# Antibody Side Chains on a DUF1488 Family Protein: Worked Questions

One aspartate on a target helix draws much of the starting antibody's attention: tyrosine, asparagine and arginine side chains all converge on it. The target is a DUF1488 family protein from Xanthomonadaceae, and the binder is an antibody Fv with a heavy chain (HC) and a light chain (LC). Everything said here about structure or binding is inferred by computation; none of it has been observed in an experiment.

Target sequence: MNAIFTGKGTETLEGYSFQVRFLGREIACLVSSEALQDIDPENRFNSAEQQFLANQRHFVDQAERTIIAAIPAAVRVA

Starting design: VH: EVQLVESGGGLVQPGGSLRLSCAASGFTFDNYYMHWVRQSPGKGLEWVARINVDFGITRYADSVKGRFTISADTSKNTAYLQMNSLRAEDTAIYYCSRSPILGHGLLDYWGQGTLVTVSS VL: DIQMTQSPILLSASVGDRVTITCRASQDINILLAWYQQRTNGSPRLLIYSASRLQSGVPSRFSGSRSGTDFTLTISSLQPEDEADYYCQQSLGGIYTFGAGTKVEIK

Predicted structure:
């Protein structure tokens, strides 16, 4: 099952915190202002929420890969 | 085990070129920014460049813009720093480091460094 | 350009002392400040990120704090292995700037 954005997020001092549902869990993820601006530098004056929402598929996909990578390699291989 | 191993340092004349490599292992490479940071006795630590390995987006310190190019090869889990038009003030130990694209993104692992000496 | 002014340049203290190192940013950088330790002949090691968050594996005697653009690294009880250079680093806007460093010596 792919990760999905739950619609819950908040602007933080570091960027934007957003919640994904993945593997039966709701997981909080953080994307920095730096990472938001890498994809869409022309919109750097928009709020962090607007920058996230404009490219949310990329960040949700990145969140999925990051969550998968946090599972210990021994568990994944077995 | 996360490992970063720099190579390619050496002695080079002013105006010359050198290519540094940073071989990465023990983590999912395209979840990270890769960075080069250099250290010299006169200037301490100086950030040089970074690459968002996932999207290929780069940033450079003003002191190296137009002369240095950072790149990454995900098939080899390796970042590179191409250094052109080298100057004496580029003499330093060059470290590679990483920071996560998502999460609290700081330079959490560093390699051992490789020495670049620019001298006539 | 964001400048990071770090003080003192050199600090000499005894084992068990409380040590503070300060770093001032030339403009508001929010909490985007990290602290690094570098022992002689070693690579930098991340201690504190986001101004006050302790990196995994770092002893709890290390702490960080922020007041506006002033940031402080505190070692609550100095240990022999804490003899090192310490650097602050800002990361606002994806352009990183380090302080000039503080050398901590054991008397």
């Amino acid at each position: 099952m792919n990760a999905i954005f739950t619609g819950k997020g908040t602007e933080t001092l570091e960027g934007y915190s957003f919640q994904v549902r993945f593997l039966g869990r709701e997981i909080a993820c953080l994307v920095s202002s730096e990472a938001l601006q890498d994809i869409d530098p022309e919109n750097r004056f928009n709020s962090a929420e607007q920058q996230f929402l404009a490219n949310q598929r990329h960040f949700v996909d990145q969140a999925e890969r990051t969550i998968i990578a946090a599972i210990p390699a021994a568990v994944r291989v077995a | 085990e996360v490992q970063l191993v720099e190579s390619g340092g050496g002695l080079v004349q002013p105006g010359g070129s050198l290519r540094l490599s940073c071989a990465a292992s023990g983590f999912t490479f395209d979840n990270y920014y890769m960075h080069w940071v250099r250290q010299s006795p006169g200037k301490g630590l100086e950030w040089v460049a970074r690459i968002n390995v996932d999207f290929g987006i780069t940033r450079y310190a003003d002191s190296v813009k137009g002369r240095f190019t950072i790149s990454a090869d995900t098939s080899k889990n390796t970042a590179y720093l191409q250094m052109n038009s080298l100057r004496a003030e580029d003499t330093a130990i060059y470290y590679c480091s990483r920071s996560p694209i998502l999460g609290h993104g700081l330079l959490d692992y560093w390699g051992q460094g490789t020495l670049v000496t620019v001298s006539s | 350009d964001i400048q990071m002014t770090q003080s003192p340049i050199l600090l000499s203290a005894s084992v068990g002392d409380r040590v503070t190192i300060t770093c001032r940013a030339s403009q508001d950088i929010n909490i985007l400040l990290a602290w690094y330790q570098q022992r002689t002949n070693g690579s930098p090691r991340l201690l504190i990120y986001s101004a006050s968050r302790l990196q995994s594996g770092v002893p709890s005697r290390f702490s960080g704090s922020r007041s506006g653009t002033d940031f402080t690294l505190t070692i609550s009880s100095l240990q022999p292995e804490d003899e090192a250079d310490y650097y602050c680093q800002q990361s606002l806007g994806g352009i990183y700037t380090f302080g000039a460093g503080t050398k901590v010596e054991i008397k």

Residues are numbered sequentially along each chain. The aspartate is target Asp38. In the starting model, HC Tyr33 and Asn52 hydrogen-bond to it, while HC Arg50 and Arg59 form salt bridges with it. Nearby, HC Asp54 pairs with target Arg65. HC Leu102 packs on target Val31, Gln62 and Ala63, and HC His104 and LC Ser50 hydrogen-bond to target Glu14.

Each trial mutates the reference, meaning the best design so far by prediction. A mutant that ranks better becomes the new reference.

## Trial 1: LC p.Asn30Lys with LC p.Ser50Tyr

Tell me whether LC p.Asn30Lys and p.Ser50Tyr together affect how the binder binds the target.

They seem to: predicted binding weakens, and the reference stays as it is. Before the change, LC Asn30 only grazes target Leu13, while LC Ser50 hydrogen-bonds to target Glu14. Afterwards, the model cannot place either new side chain reliably. Tyrosine is much larger than serine, so crowding near Glu14 is a possible reason, but the pair was tested together and neither mutation can be blamed alone.

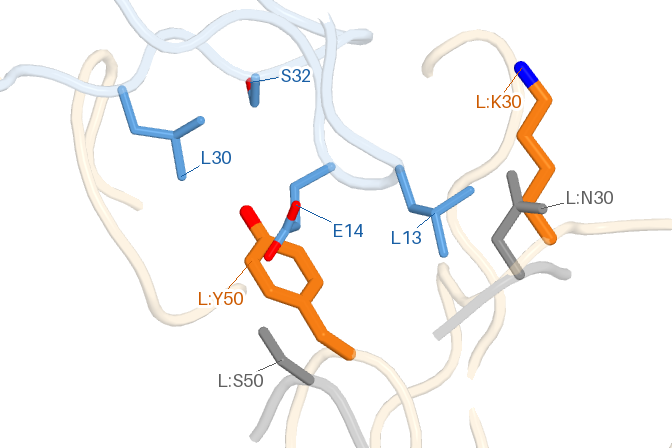
Close-up of LC p.Asn30Lys and p.Ser50Tyr near target Leu13, Glu14, Leu30 and Ser32, with the old side chains in gray, the new ones in orange and the target's residues in blue. The close-ups each come from a single predicted structure, whose polar contacts are dashed; the discussion ignores those that don't recur across predictions.

## Trial 2: HC p.Leu102Ile

Comment on whether HC p.Leu102Ile favours or disfavours binding to the target.

It is predicted to favour binding, and the mutant becomes the reference. Leu102 packs on target Val31, Gln62 and Ala63, and Ile102 packs on the same residues. Elsewhere, HC Asp54 gains a hydrogen bond to target His58 and LC Ser50 loses its bond to Glu14. The two side chains are equally large and greasy but differently branched, so a better fit is plausible, though the listed contacts do not show it.

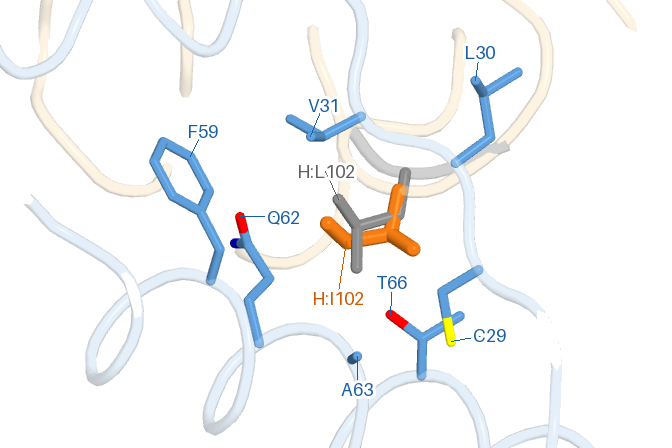
Close-up of HC p.Leu102Ile near target Cys29, Leu30, Val31, Phe59, Gln62, Ala63 and Thr66.

## Trial 3: HC p.Arg50Gly

Should I expect HC p.Arg50Gly to boost binding?

No, expect a large decline, by prediction; the reference is kept. In the current reference, Arg50 merely grazes target Glu34, although in the starting model it also pairs with Asp38. With glycine, the model finds no dependable placement at this position. Glycine removes a positive charge facing two acidic target residues, which probably matters more than the light contact suggests.

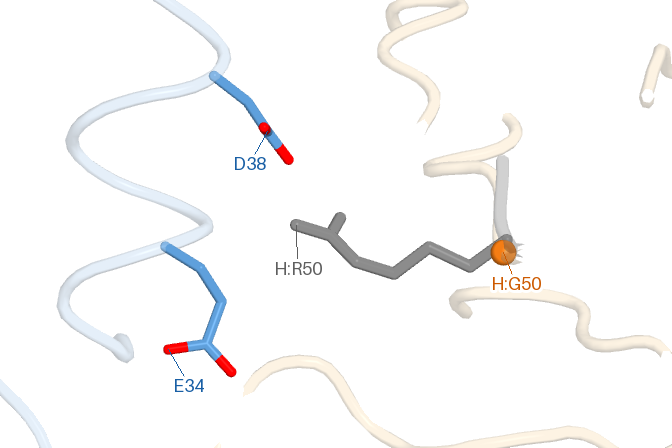
Close-up of HC p.Arg50Gly, laid onto the earlier design's pose, with target Glu34 and Asp38.

## Trial 4: HC p.Ile102Val

Suppose HC p.Ile102Val were introduced into the binder. What would happen to its binding?

It would probably weaken a great deal, according to the prediction, so Ile102 stays. Ile102 packs on target Val31, Gln62 and Ala63; with Val102, the model loses confidence in how the residue sits. Valine is just as greasy but smaller, so it may leave this contact underfilled.

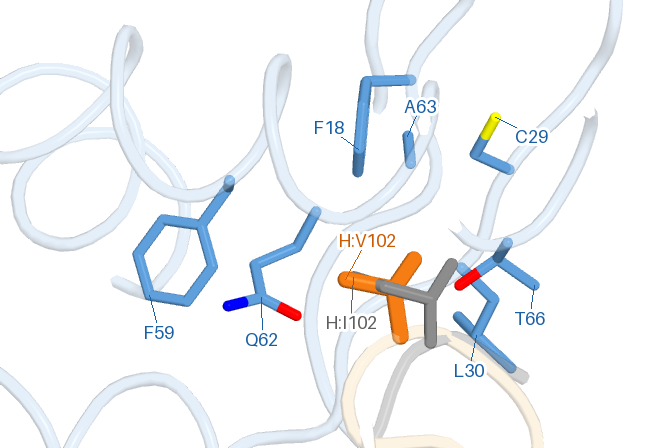
Close-up of HC p.Ile102Val near target Phe18, Cys29, Leu30, Phe59, Gln62, Ala63 and Thr66.

## Trial 5: HC p.Asp30Asn

Tell me whether HC p.Asp30Asn affects how the binder binds the target.

It doesn't appear to: predicted binding stays about the same, and the reference is unchanged. Residue 30 hydrogen-bonds to target Gln62 through its own backbone, both before and after. That probably explains why losing the side chain's charge costs little. Other contacts shift: LC Ser50 regains Glu14 and LC Tyr96 bonds to Glu34, while HC Tyr33 loses the backbone of Ala35, HC Asn52 loses Asp38 and HC Asp54 loses His58.

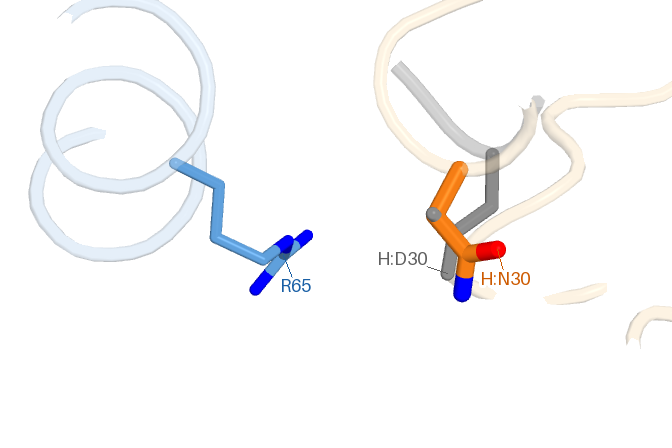
Close-up of HC p.Asp30Asn near target Arg65.

## Trial 6: HC p.Tyr33Phe with HC p.Asn52Phe

Comment on whether HC p.Tyr33Phe and p.Asn52Phe together favour or disfavour binding to the target.

They are predicted to disfavour it strongly, and the reference holds. Tyr33 packs on target Asp38, and its side chain hydrogen-bonds both to Asp38 and to the backbone of Ala35. Asn52 also hydrogen-bonds to Asp38. Neither phenylalanine gets a trustworthy position in the model. Phenylalanine's side chain cannot hydrogen-bond, so Asp38 likely loses polar partners, but the trial does not say which mutation hurts more.

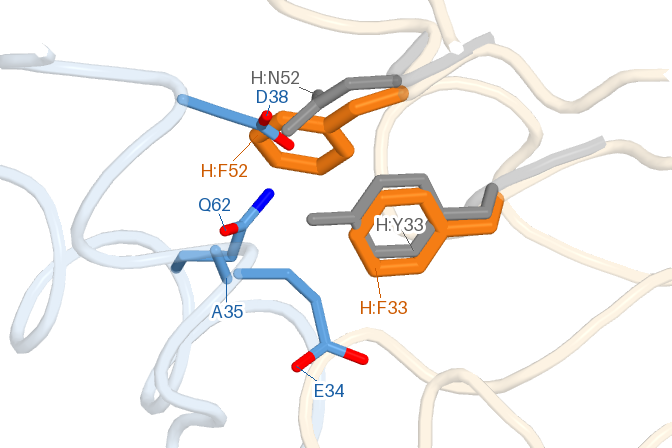
Close-up of HC p.Tyr33Phe and p.Asn52Phe, laid onto the earlier design's pose, with target Glu34, Ala35, Asp38 and Gln62.

## Trial 7: HC p.Asp30Ser with HC p.Asn52Leu

Should I expect HC p.Asp30Ser and p.Asn52Leu together to boost binding?

No, expect a steep predicted decline; neither mutation is carried forward. Asp30 contributes a backbone hydrogen bond to target Gln62, and Asn52 a side-chain bond to Asp38. In the mutant, both positions are left without a reliable placement. Leucine cannot hydrogen-bond to Asp38 through its side chain, which may be the larger problem, given that position 30 tolerated asparagine. The pairing leaves this unproven.

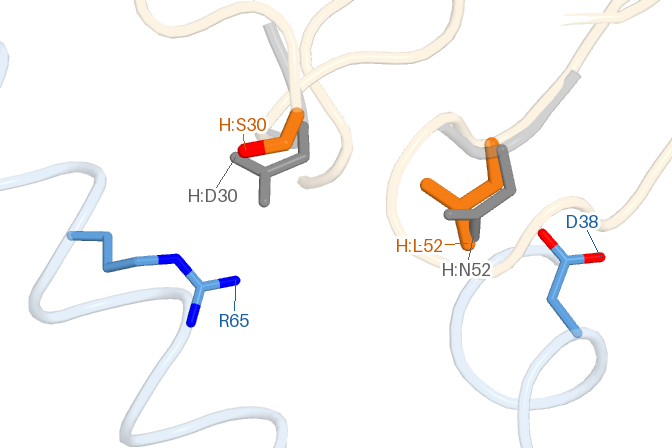
Close-up of HC p.Asp30Ser and p.Asn52Leu, laid onto the earlier design's pose, with target Asp38 and Arg65.

## Trial 8: HC p.Asp30Thr with HC p.His104Arg

Suppose HC p.Asp30Thr and p.His104Arg were introduced into the binder together. What would happen to its binding?

It would likely improve, by prediction, and the double mutant becomes the reference. Asp30's backbone bond to target Gln62 gives way to light touches from Thr30 on Gln62 and Arg65. His104 hydrogen-bonds to Glu14 and packs on Glu14 and Leu30; Arg104 keeps the packing and forms a salt bridge with Glu14. LC Ser50 also regains Glu14, while HC Asp54 loses His58. Arginine's positive charge suits an acidic partner, but the gain belongs to the pair.

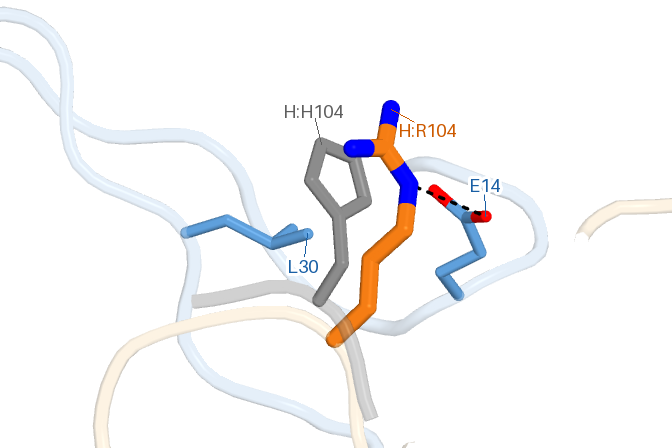
Close-up of HC p.His104Arg near target Glu14 and Leu30.

## Trial 9: HC p.Asp54Leu

Tell me whether HC p.Asp54Leu affects how the binder binds the target.

It seems to: predicted binding weakens, and Asp54 is retained. Asp54 forms a salt bridge with target Arg65. Leu54 only brushes His58, Gln62 and Arg65. An uncharged side chain cannot pair with the arginine, which is the likely reason for the loss.

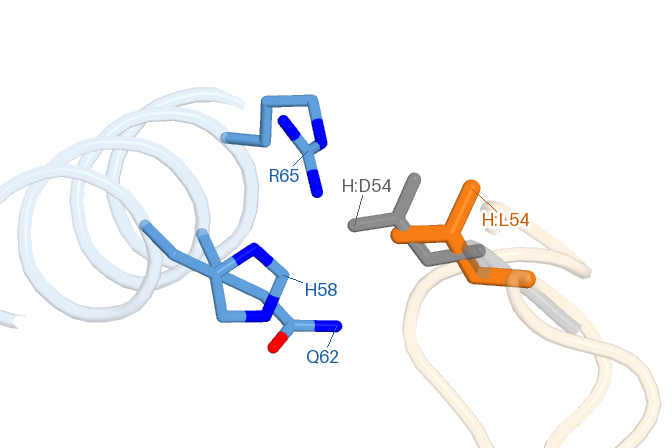
Close-up of HC p.Asp54Leu near target His58, Gln62 and Arg65.

## Trial 10: HC p.Arg50Tyr

Comment on whether HC p.Arg50Tyr favours or disfavours binding to the target.

It is predicted to disfavour binding strongly, and the reference is unchanged. In this reference, Arg50 packs on target Glu34 and forms a salt bridge with Asp38. Tyr50 has no settled position in the model. Tyrosine is large and can hydrogen-bond, but it lacks arginine's positive charge, which again appears to be what this acidic spot rewards.

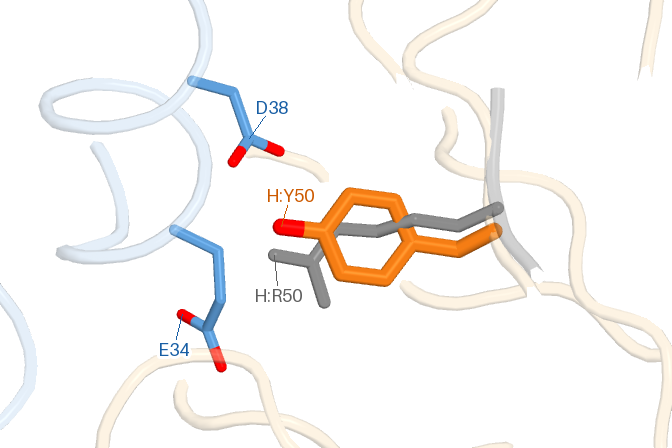
Close-up of HC p.Arg50Tyr, laid onto the earlier design's pose, with target Glu34 and Asp38.

## Trial 11: HC p.Asn31Asp

Should I expect HC p.Asn31Asp to boost binding?

Yes, a boost is likely according to the prediction, and the mutant becomes the reference. Asn31 lightly touches target Arg65, Thr66 and Ala69. Asp31 hydrogen-bonds to Gln62, packs on Arg65 and forms a salt bridge with it; the new negative charge beside an arginine probably helps. There are trade-offs: HC Asp54 gives up its own salt bridge with Arg65, and LC Ser50 loses Glu14. HC Asn52 now packs on Asp38, and HC Ile102 exchanges Thr66 for Phe59.

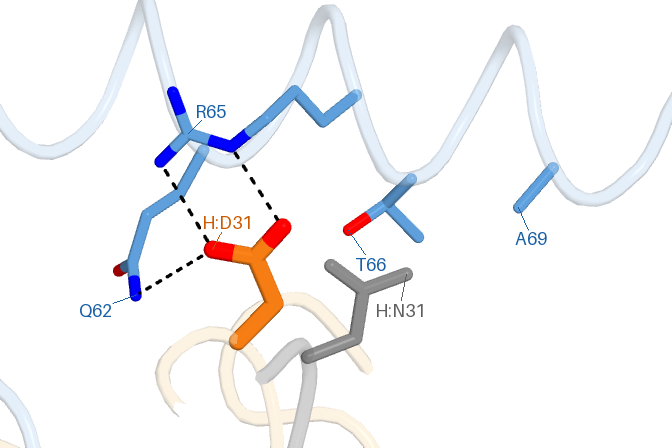
Close-up of HC p.Asn31Asp near target Gln62, Arg65, Thr66 and Ala69.

## Trial 12: HC p.Asp31Asn with HC p.Arg104Ser

Suppose HC p.Asp31Asn and p.Arg104Ser were introduced into the binder together. What would happen to its binding?

It would probably weaken greatly, by prediction, and the reference stands. Asn31 keeps a hydrogen bond to target Arg65 but loses the salt bridge and the bond to Gln62. Ser104 loses the salt bridge with Glu14 and only skims Leu30. Both mutations remove a charge that faces an opposite one. Since p.Asp31Asn merely undoes the previous trial's change, Ser104 probably accounts for a good part of the fall, though it was not tested alone.

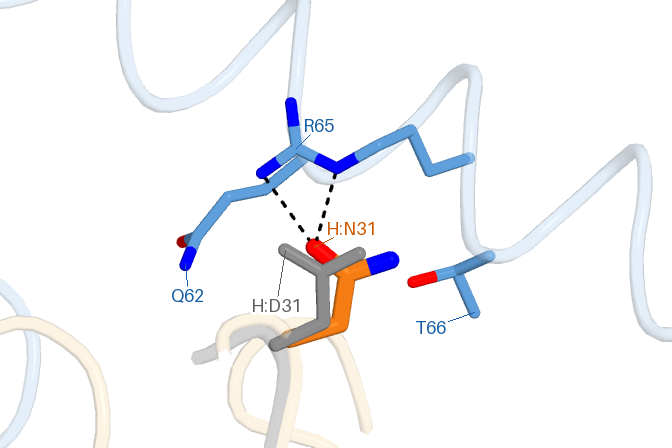
Close-up of HC p.Asp31Asn near target Gln62, Arg65 and Thr66.

## Trial 13: HC p.Arg50Asn

Tell me whether HC p.Arg50Asn affects how the binder binds the target.

It seems to: predicted binding weakens severely, and Arg50 remains. Here Arg50 only grazes target Glu34, yet Asn50 cannot be placed with confidence. Asparagine is polar but neutral and shorter, so polarity alone does not seem to replace the positive charge.

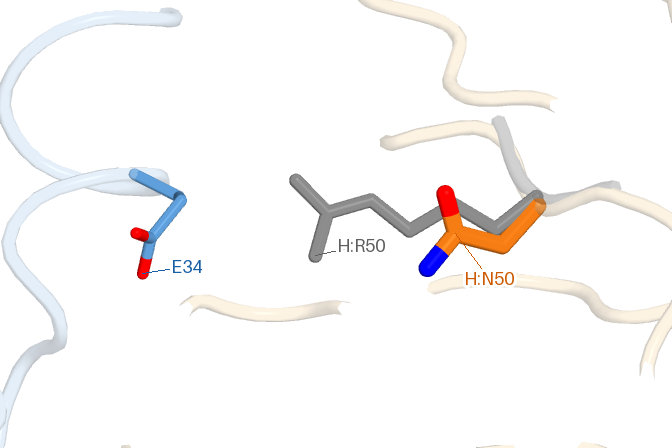
Close-up of HC p.Arg50Asn, laid onto the earlier design's pose, with target Glu34.

## Trial 14: HC p.Arg59Gln

Comment on whether HC p.Arg59Gln favours or disfavours binding to the target.

It is predicted to disfavour binding strongly, so the reference keeps Arg59. That residue pairs with target Asp38 in the starting model but only touches Glu34 lightly here. Gln59 has no dependable pose. Glutamine is polar without being charged, and the lost attraction to nearby acidic residues is a reasonable explanation, though the slight contact does not account for so large a drop.

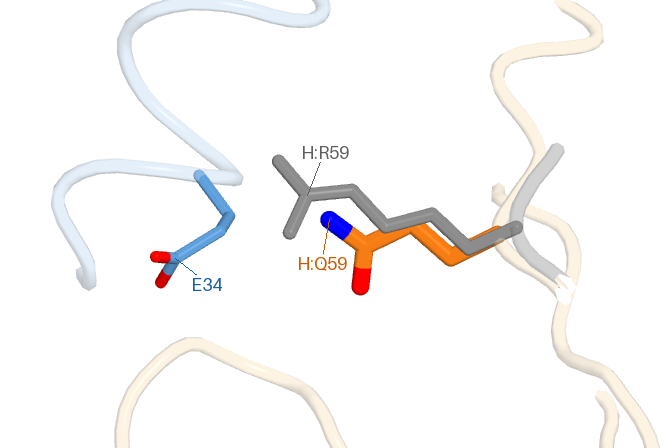
Close-up of HC p.Arg59Gln, laid onto the earlier design's pose, with target Glu34.

## Trial 15: HC p.Arg50Phe

Should I expect HC p.Arg50Phe to boost binding?

No, expect a marked decline, by prediction; the reference is kept. Arg50's light touch on target Glu34 is replaced by a phenylalanine that the model cannot position reliably. A greasy, uncharged ring is probably a poor partner for Glu34 and Asp38.

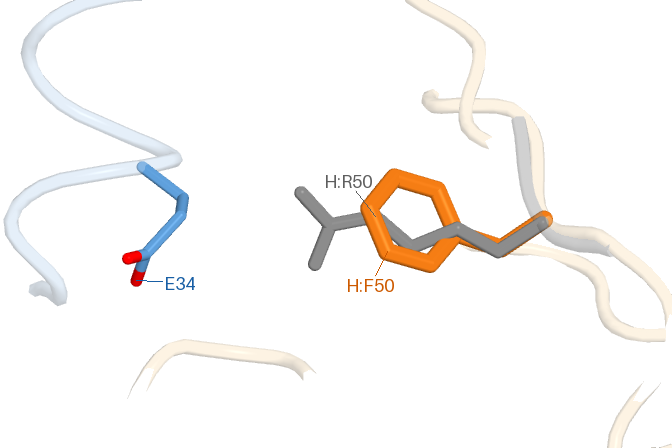
Close-up of HC p.Arg50Phe, laid onto the earlier design's pose, with target Glu34.

## Trial 16: HC p.Tyr32Phe

Suppose HC p.Tyr32Phe were introduced into the binder. What would happen to its binding?

Probably little change at all, the prediction suggests, and the reference stays. Tyr32 just reaches target Ala69, and Phe32 makes no lasting contact with the target. The mutation removes only a hydroxyl group, which had no recorded bond to the target to lose.

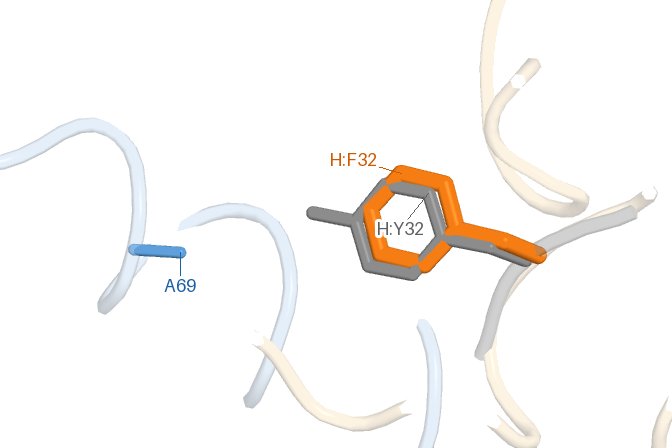
Close-up of HC p.Tyr32Phe near target Ala69.

## Trial 17: HC p.Asn52His

Tell me whether HC p.Asn52His affects how the binder binds the target.

It seems to: predicted binding weakens sharply, and Asn52 is kept. Asn52 hydrogen-bonds to target Asp38 and packs on it. His52 still packs on Asp38 and adds Ile39, but the hydrogen bond is gone. HC Arg50 gains a salt bridge with Asp38, while HC Thr30 loses its backbone bond to Gln62. Histidine is bulkier than asparagine, and the extra packing apparently does not repay the lost bond.

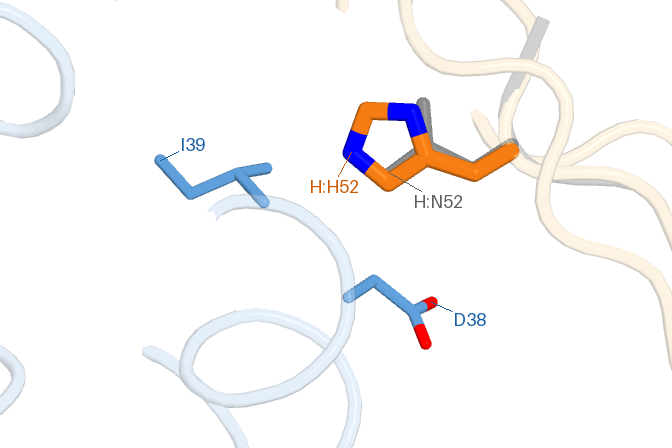
Close-up of HC p.Asn52His near target Asp38 and Ile39.

## Trial 18: HC p.Asp31Asn with HC p.Phe55Tyr

Comment on whether HC p.Asp31Asn and p.Phe55Tyr together favour or disfavour binding to the target.

They are predicted to disfavour it strongly, and the reference is unchanged. Asn31 still hydrogen-bonds to target Gln62, and its side chain reaches the backbone of Arg65, but the salt bridge is lost. HC Asp54 takes up that pairing instead. Phe55 packs on Asp38, Ile39 and His58; Tyr55 packs only on Ile39 and hydrogen-bonds to His58. HC Thr30 loses Gln62, and HC Ile102 loses Phe59. The added hydroxyl may disturb the packing, but the two mutations are not separated.

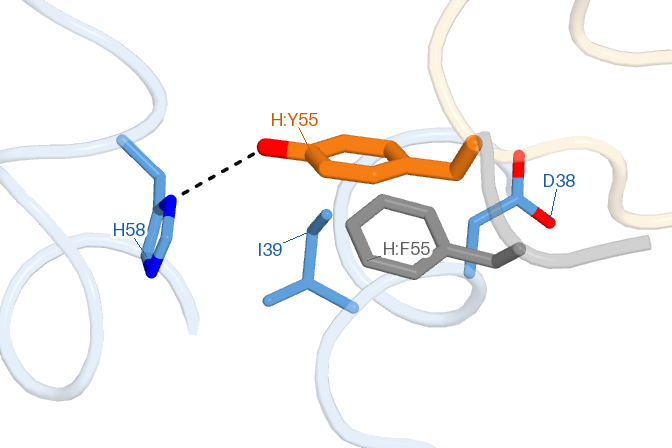
Close-up of HC p.Phe55Tyr near target Asp38, Ile39 and His58.

## What this target wants from a binder

The best design overall is the reference set in Trial 11. It carries HC p.Asp30Thr, p.Asn31Asp, p.Leu102Ile and p.His104Arg, and is predicted to bind far better than the starting design.

Final design: VH: EVQLVESGGGLVQPGGSLRLSCAASGFTFTDYYMHWVRQSPGKGLEWVARINVDFGITRYADSVKGRFTISADTSKNTAYLQMNSLRAEDTAIYYCSRSPIIGRGLLDYWGQGTLVTVSS VL: DIQMTQSPILLSASVGDRVTITCRASQDINILLAWYQQRTNGSPRLLIYSASRLQSGVPSRFSGSRSGTDFTLTISSLQPEDEADYYCQQSLGGIYTFGAGTKVEIK

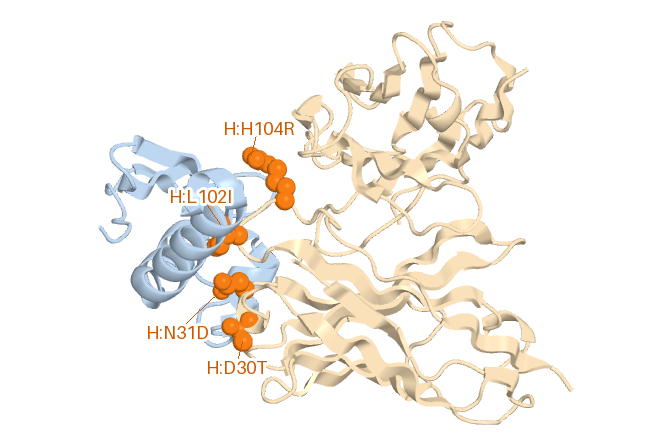
The whole final complex, with the target in pale blue, the binder in pale orange and the side chains that differ from the start as orange spheres.

The predictions favor matching charge around an acidic patch. Arginine belongs at HC 50, near target Glu34 and Asp38: glycine, tyrosine, asparagine and phenylalanine all fare far worse. HC 59 also favors arginine, with glutamine the only alternative tried. At HC 52, asparagine's hydrogen bond to Asp38 looks valuable. Histidine alone is strongly disfavored there, and phenylalanine and leucine fail in combinations. Tyrosine at HC 33 makes similar polar contacts, but its replacement was never tested alone.

Near target Arg65, the predictions favor a negative charge: aspartate at HC 31 improves on asparagine. Aspartate at HC 54 beats leucine, though that comparison predates Asp31, which takes over the salt bridge. Near Glu14, arginine at HC 104 is the promising choice, with the caution that its gain came alongside Thr30 and its loss alongside Asn31.

At HC 102, the pocket favors isoleucine over leucine, and clearly over the smaller valine. Phenylalanine at HC 55 packs well in the model, and the doubt about tyrosine there is shared with Asn31. HC 30 accepts asparagine and, within a better-ranked pair, threonine; HC 32 tolerates phenylalanine. These two positions offer more freedom.

What to avoid, then, is neutralizing the arginines that face Glu34 and Asp38, putting greasy or bulkier groups in place of Asn52, and trimming the side chain at HC 102. Enlarging LC Ser50 also looks risky, although it was tried only together with a change at LC 30.